Substitutions in a minibinder against a bacterial response regulator

The target was a bacterial response regulator, or possibly one domain of it: MKKILVVEDDPVNQMILMDFLAANGYQTIAAASGPEGIEQFDKTGPDLCLVDVQLPRKNGFELVREIKSRGTSTPVLLMSAVYTDQDQSTRTVQLGTLADGYLTKPFDLVYLLAQVRQLLGEASG

The starting binder was: QIRYLSLKEFDRLYEKYKNNPDEELRAELINAALNILTGEGYKYAGYGIELTEKQFKRYYKMYKELL

The predicted pose of the binder on its target:
């Protein structure tokens, strides 16, 4: 069973995402901050990380950088409440330089699941 | 496309789903429940949903049953 680390500081958002992923057959690991995210990454060795860009004290871009600095191939999906107006393509390019994928909120949970499965190699099974 | 459902519209579609399950409707309800519970879709559109504690528990239960 694949493990997904969910880094999200809003407890409602975190609960809802973890419930959805668990219902689709994944183990979920919670972290509510950048430092806790790194701690849980090192402790649990997740198969995928789902990281909110808007984290207290340390933004999600810095967290992705720290995860990747460990020399890992672990995929990281960024989540952002970026509106789909004229600035999104520029932000997506900046956000995507290190991350393996990018989701804008409010996102389609079916699309989220498809992205997770693709990055975990489950569609090729 | 994100569809903003009032609580009343959500309730009607949820009952329709319970009476006649359909995978496309289930997916729409799951996404709508996410937006109701988190407020994320409504913040994007400039709207806010304020749920009472009772309402939150009710819609969260419906969300869990859709999963």
């Amino acid at each position: 069973m694949k493990k997904i680390l969910v880094v999200e500081d809003d407890p409602v958002n975190q609960m809802i995402l973890m419930d959805f992923l668990a219902a689709n057959g994944y183990q979920t690991i919670a972290a509510a901050s950048g430092p806790e995210g790194i701690e849980q990454f090192d402790k649990t060795g997740p198969d995928l990380c789902l990281v909110d860009v808007q984290l207290p004290r340390k933004n999600g871009f810095e967290l992705v950088r720290e995860i990747k600095s460990r020399g890992t191939s672990t995929p990281v999906l960024l989540m952002s409440a970026v509106y789909t107006d004229q600035d999104q393509s520029t932000r997506t390019v900046q956000l995507g330089t290190l991350a393996d994928g990018y989701l804008t909120k409010p996102f389609d949970l079916v699309y989220l699941l498809a992205q997770v499965r693709q990055l975990l190699g489950e569609a090729s099974g | 496309q994100i569809r903003y459902l009032s609580l009343k519209e959500f309730d009607r579609l949820y009952e329709k789903y319970k009476n006649n399950p359909d995978e496309e409707l289930r997916a729409e309800l799951i996404n709508a429940a996410l937006n109701i519970l988190t407020g994320e879709g409504y913040k994007y559109a400039g709207y806010g949903i304020e749920l009472t504690e009772k309402q939150f528990k009710r819609y969260y239960k419906m969300y869990k049953e859709l999963l």

All structures and binding effects described here were computed rather than measured.

The first design paired Y60K with K64Y in the binder, which weakened predicted binding relative to the starting baseline. On the binder's fourth helix, Tyr60 had touched target Met15 and hydrogen-bonded to target Asp19, whereas Lys60 kept only the Met15 contact. Tyr64 replaced a salt bridge to Asp19 with a hydrogen bond, and binder Phe56 lost contact with Met15. A poorer hold on Asp19 may have mattered, but neither substitution could be blamed alone.

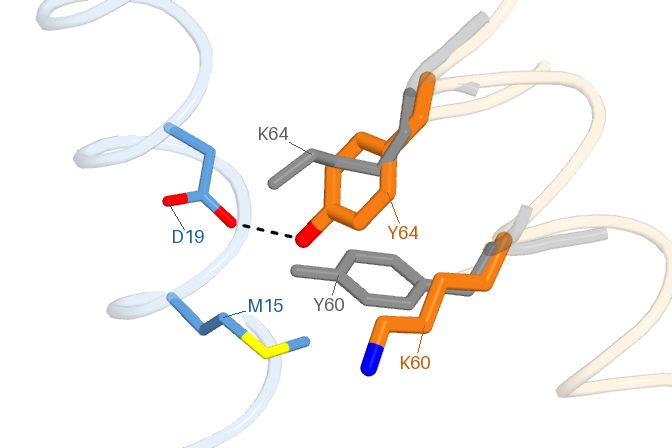
Y60K and K64Y beside target Met15 and Asp19, with old side chains gray, new ones orange and target residues blue. Only one of the repeated predictions is pictured each time, with dashes for its possible hydrogen bonds; the description keeps to bonds found in a majority of the models.

In a word, the prediction for I30W was neutral. On the binder's second helix, Ile30 had rested against target Phe20 and Leu109. The larger tryptophan kept Phe20 and exchanged Leu109 for Val110, apparently an even trade of hydrophobic contacts. The baseline kept isoleucine.

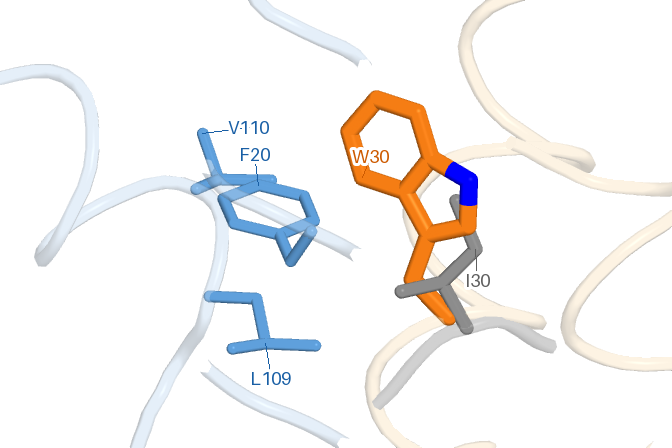
I30W with target Phe20, Leu109 and Val110.

After Y44W and K64L, modelled binding moved neither up nor down, and neither was kept. On the binder's third helix, Trp44 still met target Pro106 but touched Ala81 and Val82 instead of Tyr83. Binder Leu64 lay against target Asp19 without a salt bridge, while binder Tyr60 gained a hydrogen bond to the target's Met15 backbone. The bridge may have been dispensable, or its loss offset.

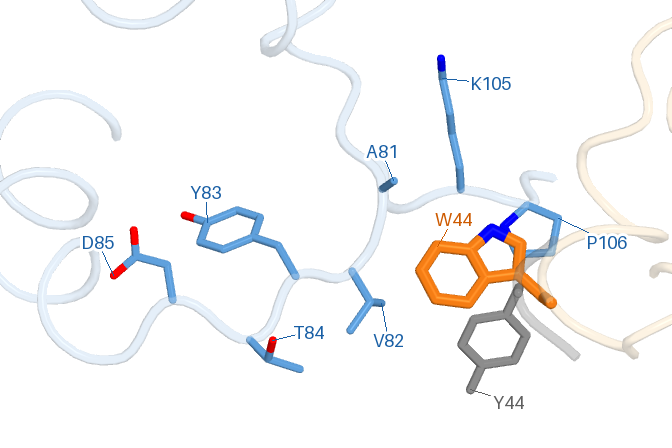
Y44W with target Ala81, Val82, Tyr83 and Pro106 among the surrounding residues.

With E40V, the binder was predicted to grip the target about as well as before. Glu40, on its third helix, had leaned on target Lys105, while valine only grazed Asn13, Lys105 and Pro106. The glutamate seemed to contribute little, and the baseline stood.

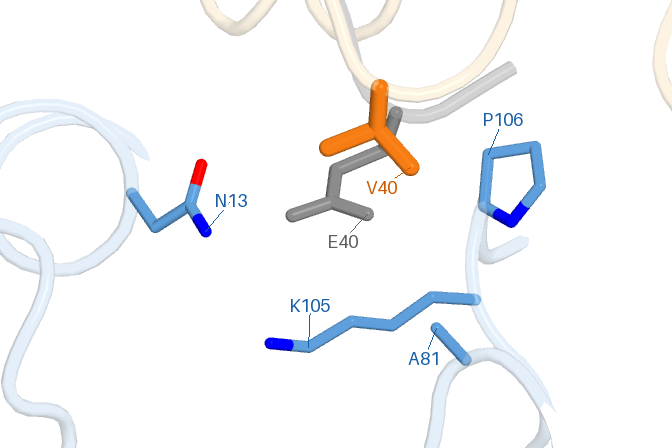
E40V with target Asn13, Ala81, Lys105 and Pro106.

N31Q, in the binder's second helix, strengthened predicted binding. Asn31 had hydrogen-bonded to target Asp108 and the backbone of Leu109. Glutamine, one methylene longer, bonded to the backbones of both Phe107 and Leu109 and also nestled against Leu109, although binder Ile30 lost touch with that residue. The extra reach probably suited this stretch of target backbone. Gln31 entered the baseline.

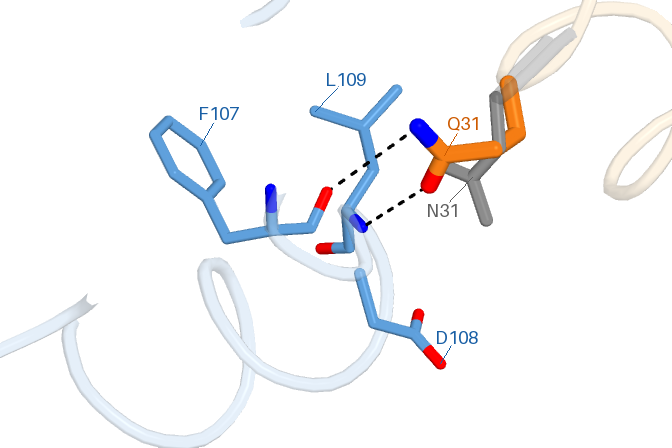
N31Q with target Phe107, Asp108 and Leu109.

The computed verdict on L67K was far worse. Leu67, the binder's last residue, had covered target Asp19, Phe20 and Ala23. The lysine design could not be placed reliably, so its contacts were unknown, but a charge plausibly suited this largely hydrophobic patch poorly. Leucine stayed.

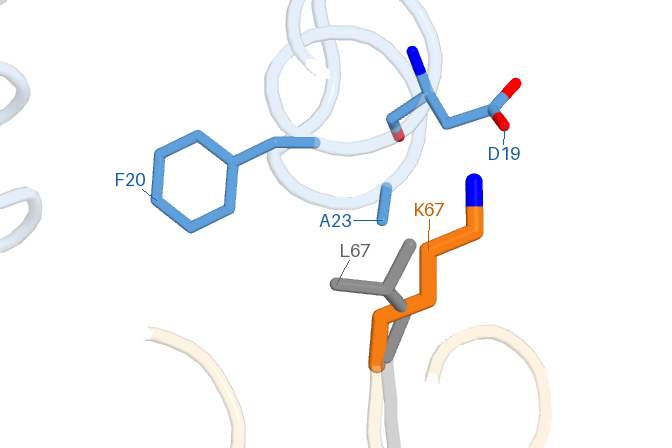
L67K laid onto the earlier design's pose, with target Asp19, Phe20 and Ala23.

After Q31S, modelled binding fell far below the baseline. Serine kept the hydrogen bond to the target's Leu109 backbone but lost both the bond to Phe107 and the packing against Leu109, probably because it was too short. Elsewhere, binder Leu34 gained contact with target Phe107, and binder Thr38 lost target Ile16.

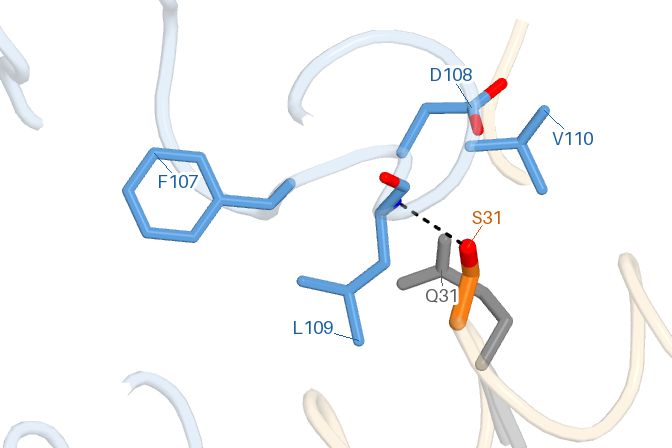
Q31S with target Phe107, Asp108, Leu109 and Val110.

With Y63V, the binder was expected to hold the target far less well. Tyr63, on its fourth helix, had both pressed against target Ile16 and hydrogen-bonded to its backbone. Valine lacks the reach and the hydroxyl for that double role, a likely explanation, though no dependable structure emerged to support it.

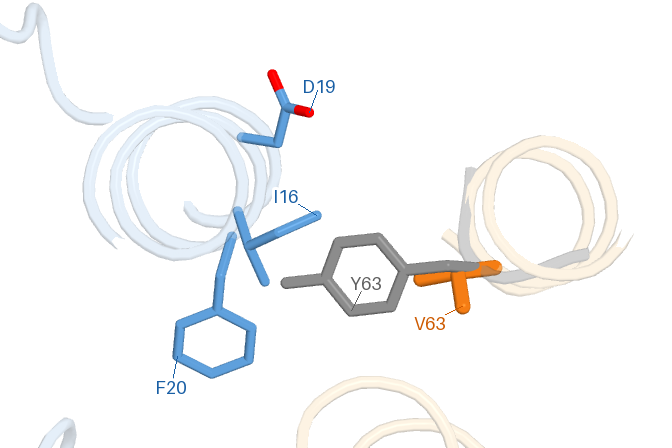
Y63V laid onto the earlier design's pose, with target Ile16, Asp19 and Phe20.

Q31V in the binder greatly weakened predicted binding and left the bound arrangement uncertain. A valine side chain cannot form the hydrogen bonds that Gln31 had made to the target backbone at Phe107 and Leu109, which suggested that the position needed polarity as well as length.

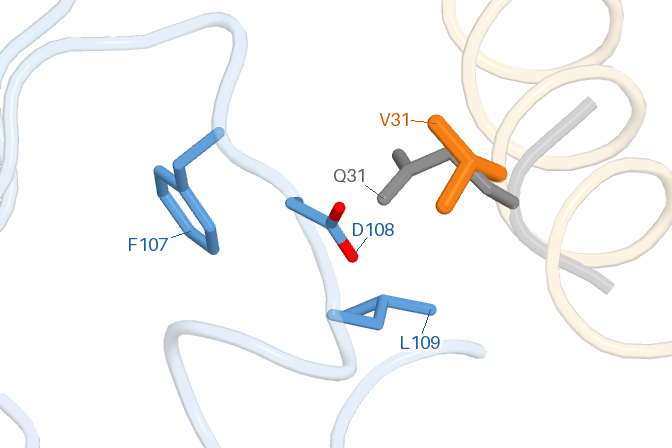
Q31V with target Phe107, Asp108 and Leu109.

For E40T together with Y60F, the prediction was, in short, far worse. Binder Thr40 touched target Pro106, as Glu40 did in this baseline. Binder Phe60 stayed against target Met15 and Ile16 but lost Asp19, hydrogen bond included, and binder Phe56 again lost Met15. Since position 40 had tolerated valine, the missing tyrosine hydroxyl was the likelier cause, although Y60F was never tested alone.

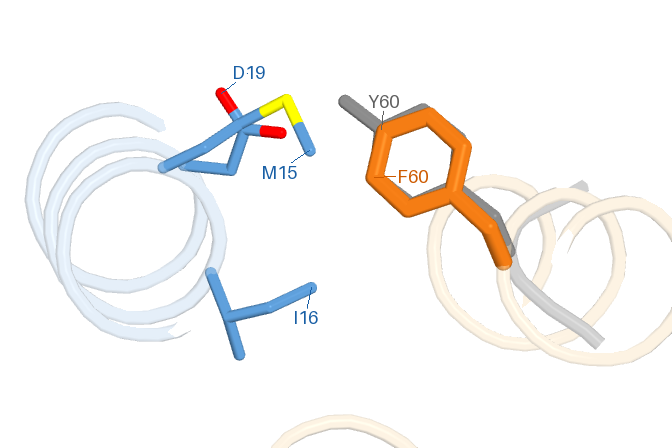
Y60F with target Met15, Ile16 and Asp19.

Following L34R, computed binding dropped steeply. Leu34, on the binder's second helix, had sat against target Ile16 and Leu109. Arginine kept both and added packing and a backbone hydrogen bond at target Phe107. Binder Glu40 gained a salt bridge to target Lys105, and binder Tyr44 reached Lys105 and Pro106, while binder Gln31 and Tyr60 lost packing against target Leu109 and Asp19, respectively. These contacts alone did not explain the drop, but burying a charge among hydrophobic residues may have been costly. The baseline still carried only N31Q.

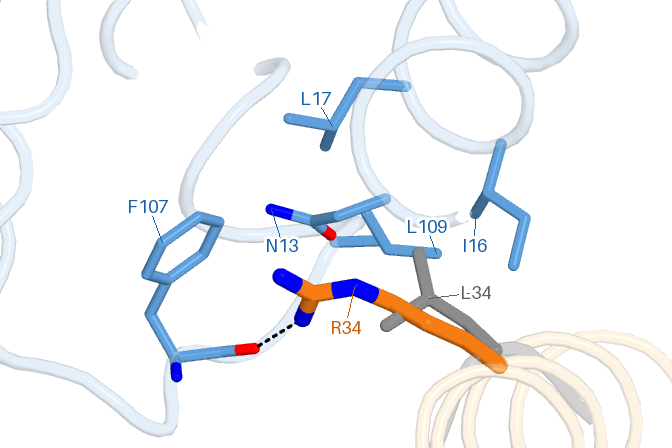
L34R with target Asn13, Ile16, Leu17, Phe107 and Leu109.

With L34F and E40Y, the binder was predicted to grip the target better. Phe34 retained target Ile16 and Leu109 and added Leu17 and Phe107. Where Glu40 had met only target Pro106, Tyr40 also spanned Asn13, Lys105 and Phe107, and binder Tyr44 gained Lys105. The rings probably filled the interface more completely, though their contributions could not be separated. Both were carried forward.

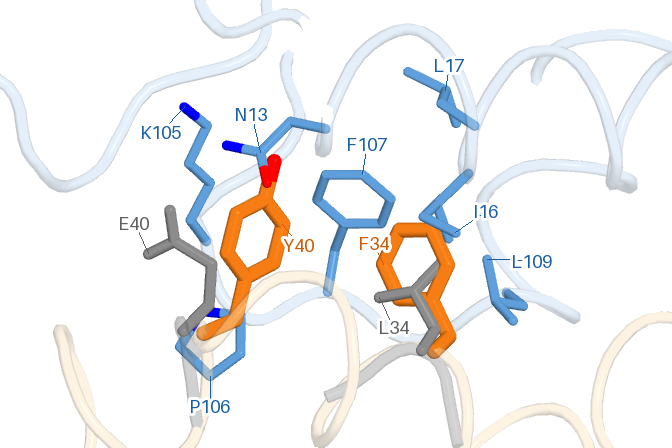
L34F and E40Y with target Asn13, Ile16, Leu17, Lys105, Pro106, Phe107 and Leu109.

K64R in the binder left predicted binding essentially as it was. Arginine reproduced lysine's packing and salt bridge with target Asp19, so either positive side chain seemed adequate. Lys64 remained.

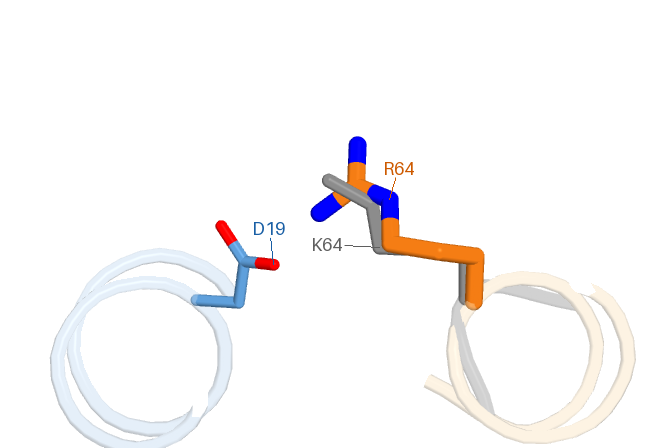
K64R with target Asp19.

Summed up in a word, the modelled result of Q31D was worse. Aspartate kept the hydrogen bond to the target's Leu109 backbone but lost the Phe107 bond and the Leu109 packing. It also put a negative charge near target Asp108, probably adding repulsion to short reach. The baseline kept glutamine.

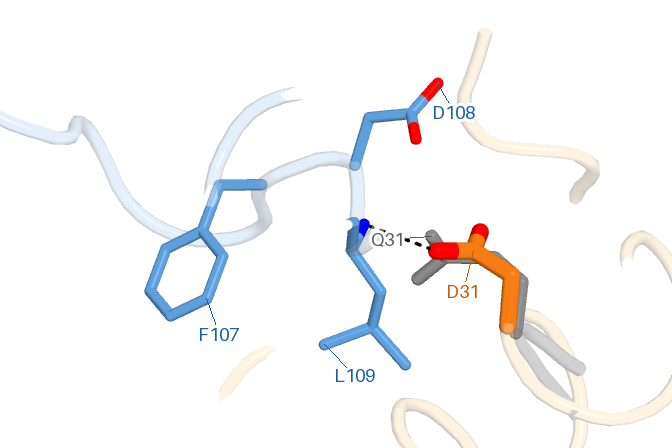
Q31D with target Phe107, Asp108 and Leu109.

After Y40F, computed binding stayed about level with the baseline. Phenylalanine lost target Pro106 but still touched Asn13, Lys105 and Phe107, suggesting that the hydroxyl mattered little here. Tyr40 was retained.

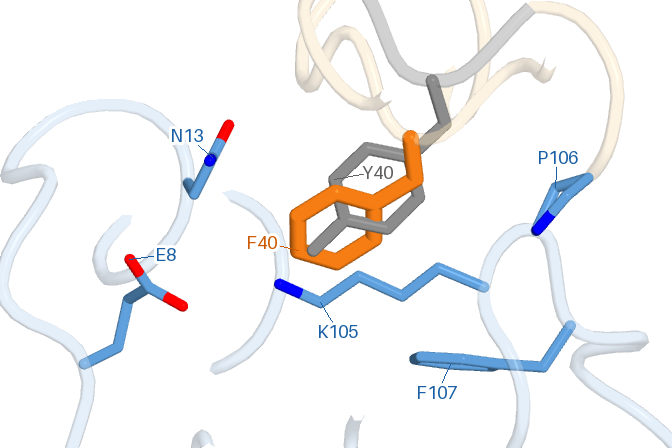
Y40F with target Glu8, Asn13, Lys105, Pro106 and Phe107.

With N35L, the binder's predicted hold on the target improved, and the substitution was kept. Asn35, on its second helix, had only brushed target Pro106, and leucine made similarly faint contact with Pro106 and Phe107. So little contact did not explain the gain, though leucine may have stabilized the helix or better suited its nonpolar neighbors.

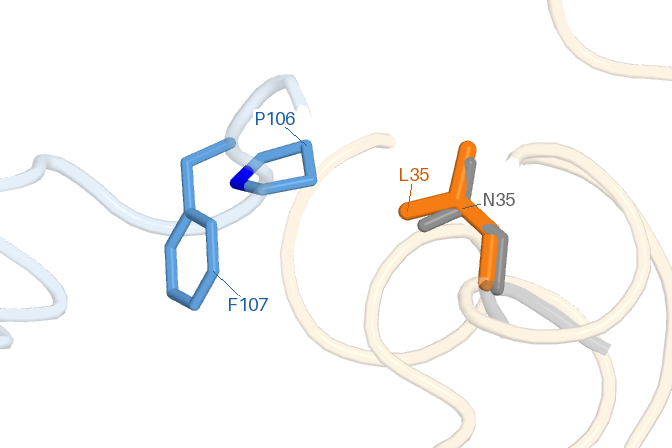
N35L with target Pro106 and Phe107.

The best design combined N31Q, L34F, N35L and E40Y. It had a confidently modelled interface and was predicted to bind far better than the start: QIRYLSLKEFDRLYEKYKNNPDEELRAELIQAAFLILTGYGYKYAGYGIELTEKQFKRYYKMYKELL

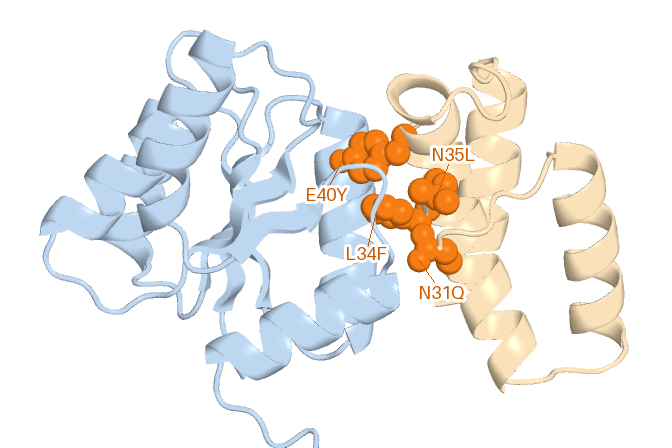
The whole final complex, with the target pale blue, the binder pale orange and the side chains that differ from the start as orange spheres.

Against this target, the predictions favored hydrophobic coverage combined with well-placed hydrogen bonds. At binder position 31, they preferred glutamine, which reached the target backbone at Phe107 and Leu109, over asparagine, serine, valine or aspartate. They favored aromatic rings at binder positions 34 and 40, introduced as a pair, with Phe34 against target Ile16, Leu17, Phe107 and Leu109, and tyrosine or phenylalanine at 40 beside target Asn13 and Lys105. Leucine was preferred to asparagine at binder position 35.

Toward the binder's C terminus, the predictions favored keeping Tyr63 against target Ile16, Leu67 against target Phe20 and Ala23, and probably Tyr60 for its hydrogen bond to target Asp19. Binder positions 30, 44 and 64 appeared more tolerant. The changes to avoid were a positive charge in place of the hydrophobic residue at binder position 34 or 67, and side chains unable to maintain the hydrogen bonds at 31, 63 and, less certainly, 60.